# A nanobody against a mussel lectin

A tryptophan on one strand of the target offers a broad aromatic face to the binder, with acidic and aromatic loop residues nearby. The target is a jacalin-type lectin domain-containing protein from the zebra mussel, Dreissena polymorpha, and the binder is a nanobody. Every structure and outcome here comes from computation, not from an assay.

Target sequence: MISGAGTLYGNNPIHHGLVHFNTTGQNKSMIITGVKLSCGEHLMAIQMQYNNTWGEKYGLCAPDCVYPVTHVDTNEFDSTEWFNRADVSVIDGFPWALTLHTNKRHLPTCGVHSNEPNSARGASLVGIAGYSGCWLDRLQFIWS

Starting nanobody: EVQLVESGGGLVQAGGSLRLSCVASGITIDDRPMAWYRQPPGNERDWVATIYKDLLLYADSVKGRFTVSRDNAKNTLYLQMNSLEPEDTATYYCWDRRSIIWGQGTLVTVSS

Here is the predicted structure of the unmutated complex.
Amino acid sequence: MISGAGTLYGNNPIHHGLVHFNTTGQNKSMIITGVKLSCGEHLMAIQMQYNNTWGEKYGLCAPDCVYPVTHVDTNEFDSTEWFNRADVSVIDGFPWALTLHTNKRHLPTCGVHSNEPNSARGASLVGIAGYSGCWLDRLQFIWS
Amino acid sequence: EVQLVESGGGLVQAGGSLRLSCVASGITIDDRPMAWYRQPPGNERDWVATIYKDLLLYADSVKGRFTVSRDNAKNTLYLQMNSLEPEDTATYYCWDRRSIIWGQGTLVTVSS
Repeated sequence: MISGAGTLYGNNPIHHGLVHFNTTGQNKSMIITGVKLSCGEHLMAIQMQYNNTWGEKYGLCAPDCVYPVTHVDTNEFDSTEWFNRADVSVIDGFPWALTLHTNKRHLPTCGVHSNEPNSARGASLVGIAGYSGCWLDRLQFIWS
Repeated sequence: EVQLVESGGGLVQAGGSLRLSCVASGITIDDRPMAWYRQPPGNERDWVATIYKDLLLYADSVKGRFTVSRDNAKNTLYLQMNSLEPEDTATYYCWDRRSIIWGQGTLVTVSS
């Protein structure tokens, strides 16, 4: 079964120092139970929790990532809550701001949106893909 | 060599206003995001505002009170601070993320 891949946010050139990621893997029965966002002036890193186990952090991946992080937002939820929308602002060619929405609420915005953020929607988020270095150079939401 | 030099800080009463300047050399500020950060005494640096082209972005704590702007001919970044509160007391820095350069900072003290 193929998950519905959404828009790939970001349009700067991909360079060899970036790390490609895709969290869907081969385990299609896993569900997202949380998210952790590292935030400052813009979105710096994202980490997904599957079946109550935290996965890898994407962004802030190198020792020379000296960019300020002002806070980390951790959100966990049970099986009655799932992501169905993501609002993204691409500024300076990368995903600068992110607001994730569940069927029950929106989570705090990481970064600061432009006037017209782009919205990605699906029935339920099953994963994310993209490219990361000191921040997220590309970000794509994968929906059921 | 990239340099950023802040000025305009000082002592001001709550409710007052100040305008900070950041003069840049070695870069052109109009082609990249430029930011103001502040470091309250004993705390870490917090993001305040960013300007990129016509886009102006602000931290929630300063929205409606602070305005970031630039003068491209003078290669100078500005921060207009109105309705100042004691919680705005900090050393203010300008920041160029592309060259990873901070200015030396300018101290703003807001008294009751």

Numbering is sequential along each chain and follows no antibody scheme. That tryptophan, target W96, meets binder P33 in CDR1 and T50 and L57 in CDR2. Target E41 accepts hydrogen bonds from binder Y37 and T50, while target D92 forms salt bridges with R97 and R98 in CDR3. Each candidate is compared with the parent sequence, the best design so far.

## CDR2 and CDR3 around target D92

The first candidate carries Y52→H and L57→I, and the predicted verdict is strongly destabilizing for binding. In the parent, Y52 rests against target I91 and D92, and L57 against target W96 and V112. The candidate cannot be placed reliably, so contacts do not explain the loss.

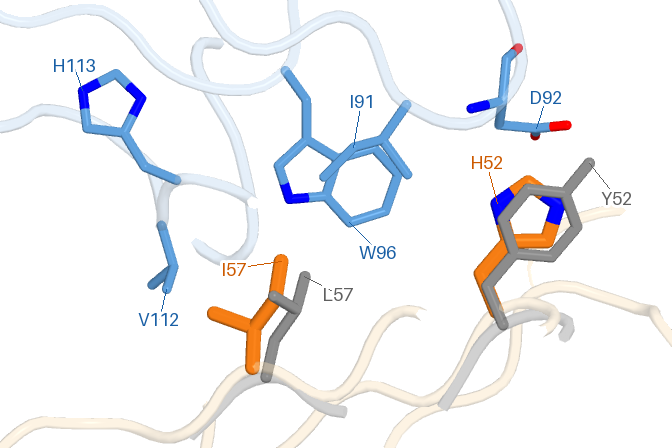
Y52→H and L57→I overlaid on the parent pose near target I91, D92, W96 and V112, with old side chains gray, new ones orange and target residues blue. Here and below, any dashes link polar atoms that lie close in one sampled model; the text goes by what most predictions agree on, which may be fewer bonds.

Predicted affinity following Y52→W and R97→W decreases sharply. Besides its salt bridge, binder R97 hydrogen-bonds to target H42 and lies against F94 and W135. A rigid, neutral indole may replace it poorly, but no dependable structure emerges, and either substitution could be responsible.

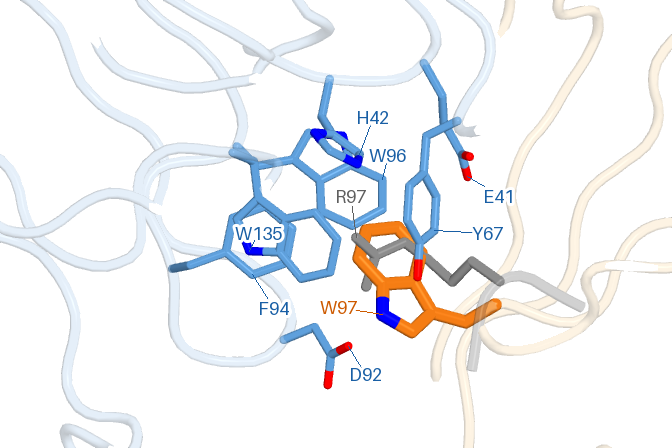
R97→W overlaid on the parent pose among target H42, D92, F94 and W135.

The pair Y52→F and R98→H is worth a look, because it improves predicted binding. F52 keeps the contacts with target I91 and D92 without a hydroxyl group. H98 trades the salt bridge to D92 for a hydrogen bond and close packing. Neither can be credited alone, and both enter the parent sequence.

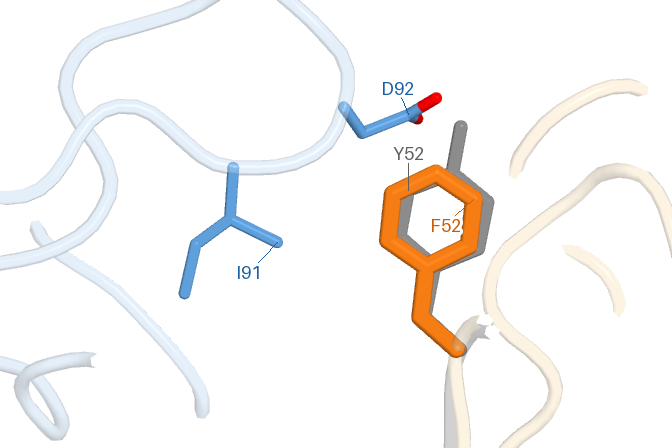
Y52→F beside target I91 and D92.

For R97→V, the prediction is greatly reduced binding. In this parent, arginine hydrogen-bonds to target H42 and touches F94 and W135. Valine is probably too short to span these residues, although the candidate's placement is uncertain.

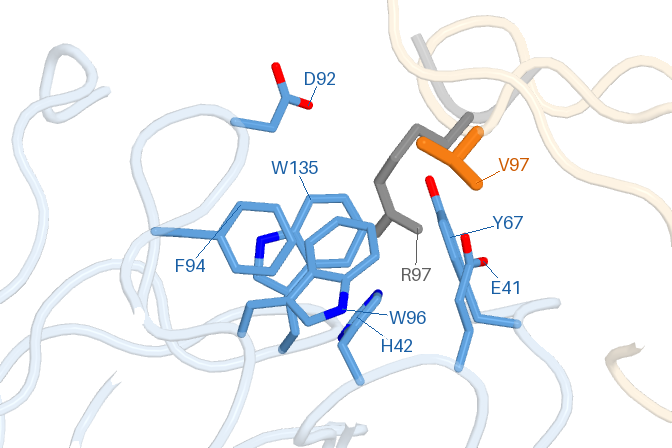
R97→V overlaid on the parent pose near target H42, F94 and W135.

Per the model, binding after P33→A moves downward. Alanine keeps proline's contacts with target D92 and W96, and its backbone, which now has an amide hydrogen, bonds to D92. Binder W95 gains target W135 and binder H98 gains target F94, while framework W102 loses target P68. This mixed exchange does not clearly explain the decline, and the parent keeps proline.

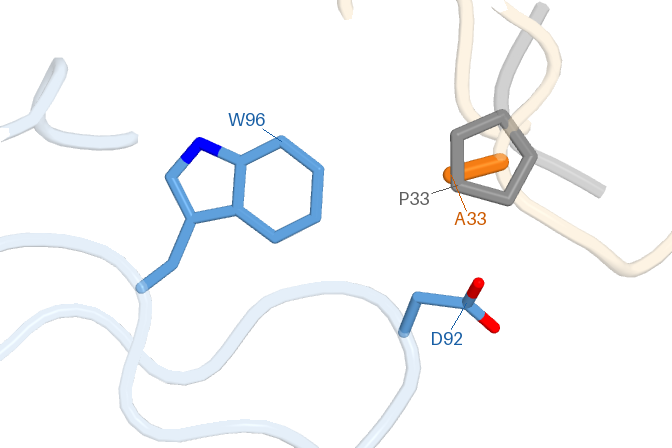
P33→A beside target D92 and W96.

## CDR3 beside target Y67

The next substitution is I100→K, and the computed verdict is stabilizing for binding. Isoleucine only grazes target V66 and Y67, whereas lysine settles against Y67. Its longer, flexible chain plausibly reaches the ring more easily. K100 joins the parent sequence.

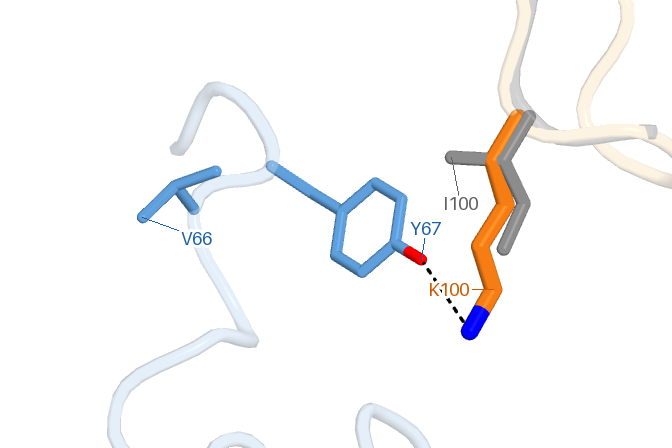
I100→K beside target V66 and Y67.

Expected affinity following R97→G and K100→L decreases steeply. Glycine removes the side chain that pairs with target D92 and touches F94 and W135, while leucine removes the charge beside target Y67. Without a trustworthy pose or separate tests, the loss cannot be apportioned.

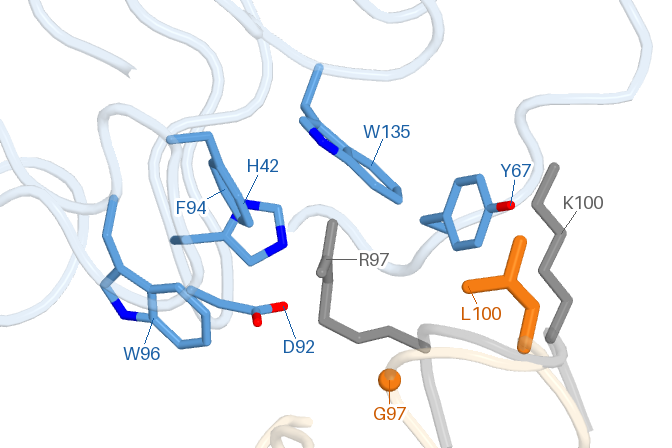
R97→G and K100→L overlaid on the parent pose near target Y67, D92, F94 and W135.

K100→E deserves attention because it severely impairs modelled binding. The substitution reverses the charge of the residue lying against target Y67, and no reliable complex results. Repulsion from a site that already holds E41 and D92 is a reasonable inference.

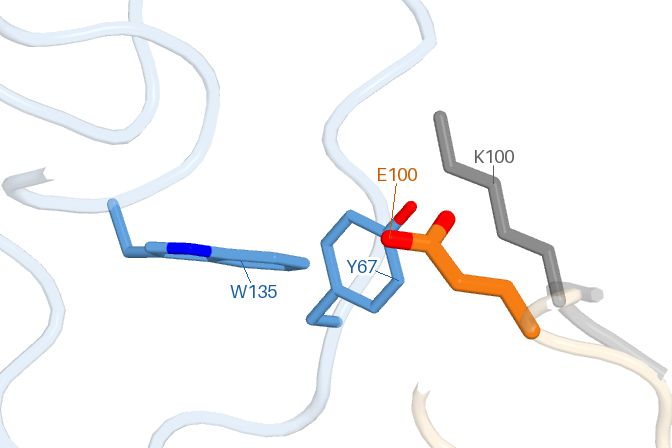
K100→E overlaid on the parent pose near target Y67 and W135.

## The surface around target W96 and E41

For F52→M with L57→V, the predicted call is much weaker binding. M52 touches target D92 and W96 but gives up I91, while V57 retains target W96 and V112. Binder P33 loses both its partners, and T50 loses target W96. New contacts, from binder R97 to target E41 and H42 and from binder W95 to target P68, apparently fail to repay the lost packing.

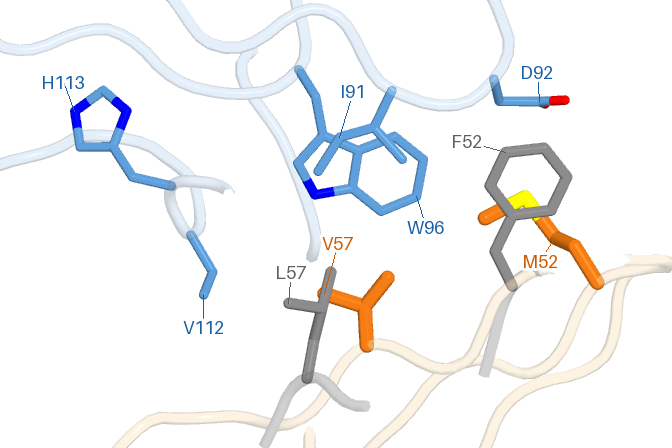
F52→M and L57→V with target I91, D92, W96 and V112.

Modelled binding after P33→D moves far downward. Proline sits against target D92 and W96, so aspartate would put a carboxylate beside another acid and an aromatic face. That mismatch is a likely cause, though the new arrangement is unresolved.

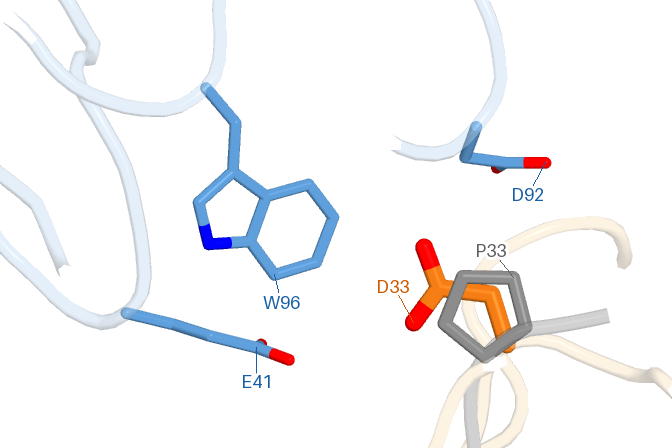
P33→D overlaid on the parent pose near target E41, D92 and W96.

With T50→Y and W95→H, the predicted verdict is strongly destabilizing for binding. In the parent, T50 hydrogen-bonds to target E41 and touches W96, and binder W95 leans on target Y67. Tyrosine may crowd the first site and histidine underfill the second, but no credible pose confirms either idea.

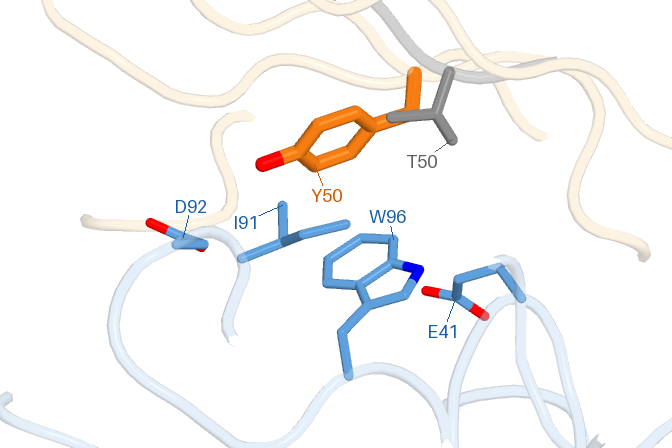
T50→Y with target E41, I91, D92 and W96.

Computed affinity following A35→S and R97→I decreases. In CDR1, serine turns a glancing contact with target E41 into a hydrogen bond. I97 meets target H42, Y67 and W135 but lacks arginine's D92 salt bridge and F94 contact. Binder T50 and L57 also lose target W96, and these losses may outweigh the new bond.

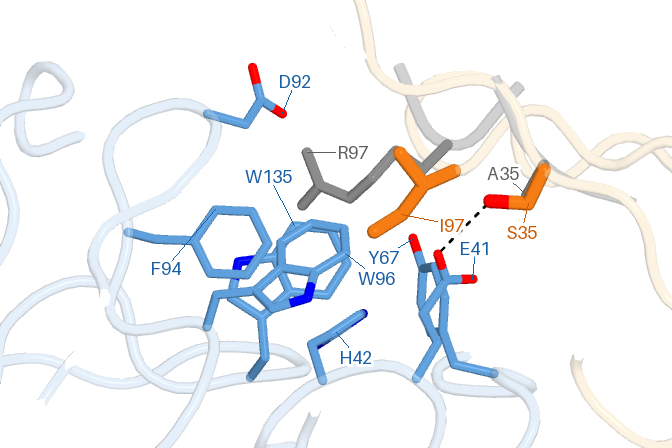
A35→S and R97→I among target E41, H42, Y67, D92, F94 and W135.

## The target segment from I91 to W96

The pair R97→Y and K100→R merits a look, because it greatly impairs predicted binding. The nanobody adopts a different pose. Y97 touches target N12 and F94, losing D92 and W135, and R100 leaves target Y67 to hydrogen-bond with N11 and N12. New hydrogen bonds need not help when the whole interface shifts.

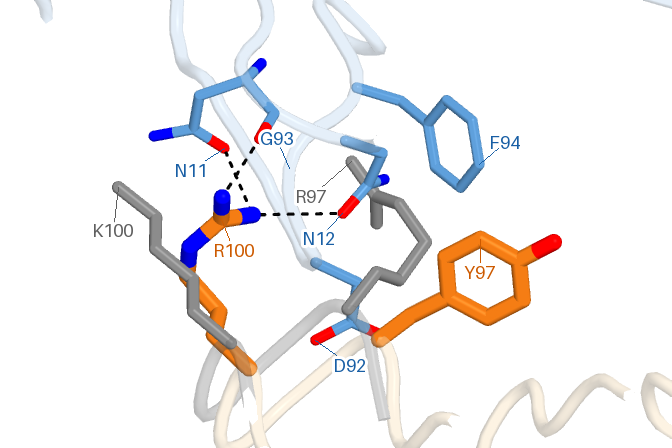
R97→Y and K100→R near target N11, N12, D92 and F94, with the parent overlaid on the candidate's pose.

For F52→Y with L57→Y, the prediction is sharply reduced binding, and no pose is well supported. Tyrosine 52 already fits against target I91 and D92 in the starting design. Suspicion therefore falls on the bulkier ring at 57, beside target W96 and V112, although that substitution is not tested alone.

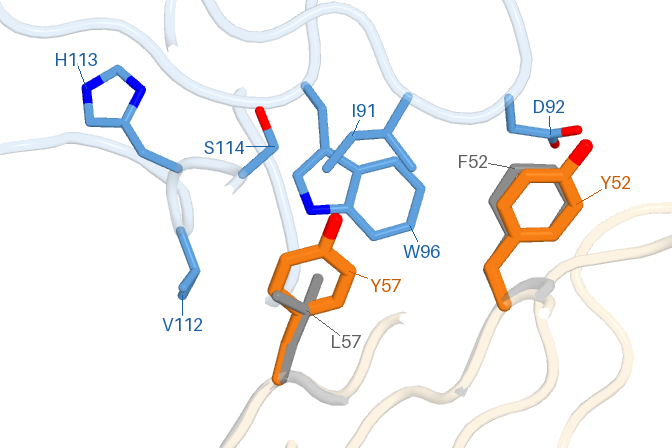
F52→Y and L57→Y overlaid on the parent pose near target I91, D92, W96 and V112.

According to the model, binding after F52→H moves downward. Phenylalanine lies against target I91 and D92, whereas histidine only brushes them. The smaller, more polar ring seems to cover this patch less well.

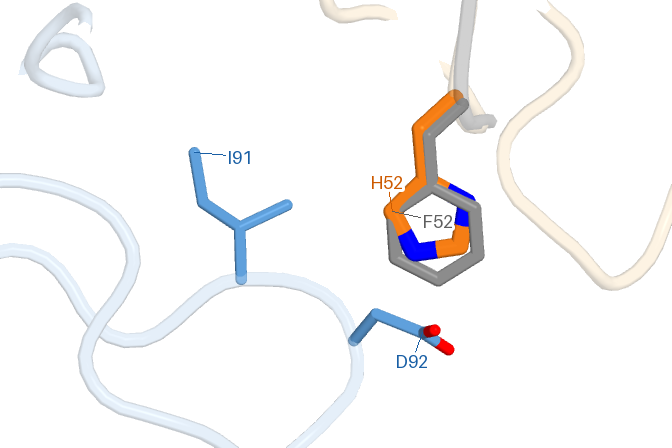
F52→H beside target I91 and D92.

With T50→Q and L55→R, the computed verdict is strongly destabilizing for binding. Glutamine lengthens a side chain fitted against target E41 and W96, and arginine brings charge to CDR2's hydrophobic contact with target I91. Either could disturb the fit, but the complex is too uncertain to tell.

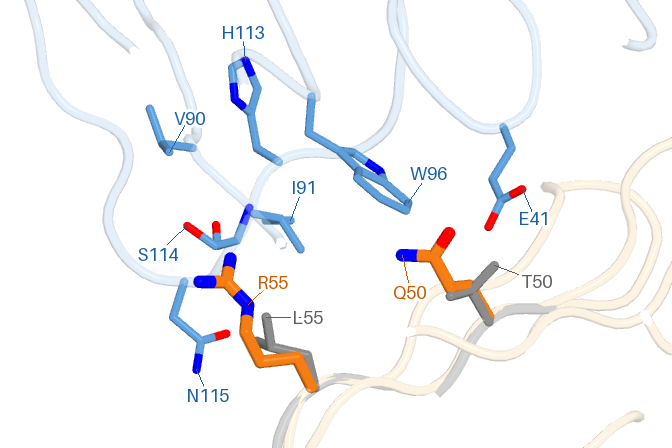
T50→Q and L55→R overlaid on the parent pose near target E41, I91 and W96.

Predicted affinity following P33→L and K100→M decreases greatly. Leucine may be too large for proline's place against target D92 and W96, and methionine removes the charge beside target Y67. No reliable structure distinguishes these explanations.

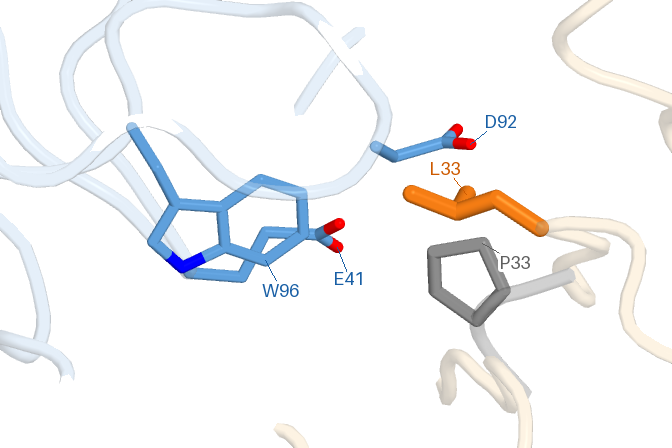
P33→L with target E41, D92 and W96.

The pair P33→A and R97→K is worth examining, because it improves predicted binding. A33 again keeps proline's contacts and adds a backbone hydrogen bond to target D92. K97 gives up the D92 salt bridge but adds target H42 and W96 to its contacts with F94 and W135. Binder W95 gains target W135, binder H98 gains target F94, and binder K100 shifts from target Y67 to W135.

Because P33→A alone is unfavorable in an earlier parent, its effect may depend on its neighbors, with lysine perhaps leaving D92 freer to meet the backbone. R97→K is never tested alone, so the credit belongs to the pair, and both are kept.

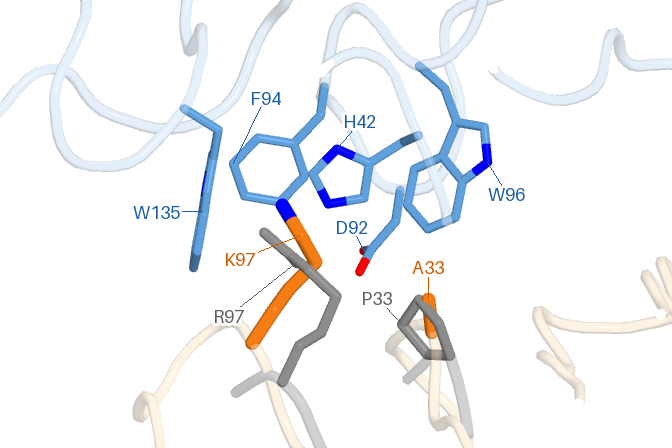
P33→A and R97→K among target H42, D92, F94, W96 and W135.

## The interface as a whole

The best design combines P33→A, Y52→F, R97→K, R98→H and I100→K. It is predicted to bind far better than the starting nanobody, with a confidently modelled interface.

Final nanobody: EVQLVESGGGLVQAGGSLRLSCVASGITIDDRAMAWYRQPPGNERDWVATIFKDLLLYADSVKGRFTVSRDNAKNTLYLQMNSLEPEDTATYYCWDKHSKIWGQGTLVTVSS

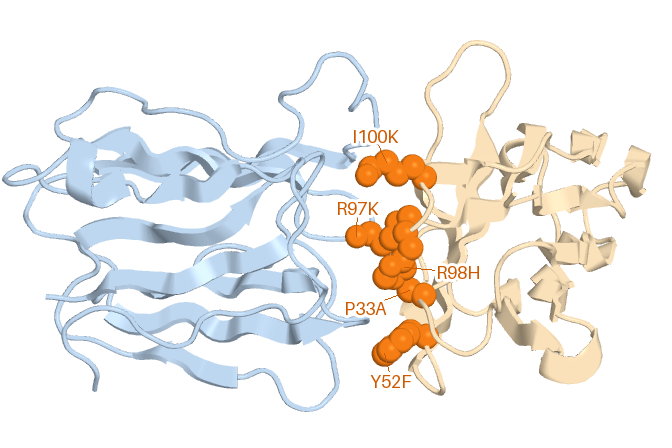
The final complex, with the target pale blue, the binder pale orange and side chains that differ from the start as orange spheres.

The predictions favor a binder that covers target I91, W96 and V112 with hydrophobic side chains: phenylalanine at 52 and leucines at 55 and 57. Binder Y37 and a compact T50 supply hydrogen bonds to target E41, with framework W47 alongside. Target D92 is served by binder H98 and the backbone of a small residue at 33, where alanine is favored in company with K97. Long, flexible, positive side chains at 97 and 100, together with binder W95, suit the aromatic surface around target F94 and W135.

The predictions disfavor acids at binder positions 33 and 100, histidine at 52, and valine at 97. Candidates with other uncharged residues at 97, or larger residues at 33, 50 or 57, also fare poorly, although that evidence comes from paired substitutions.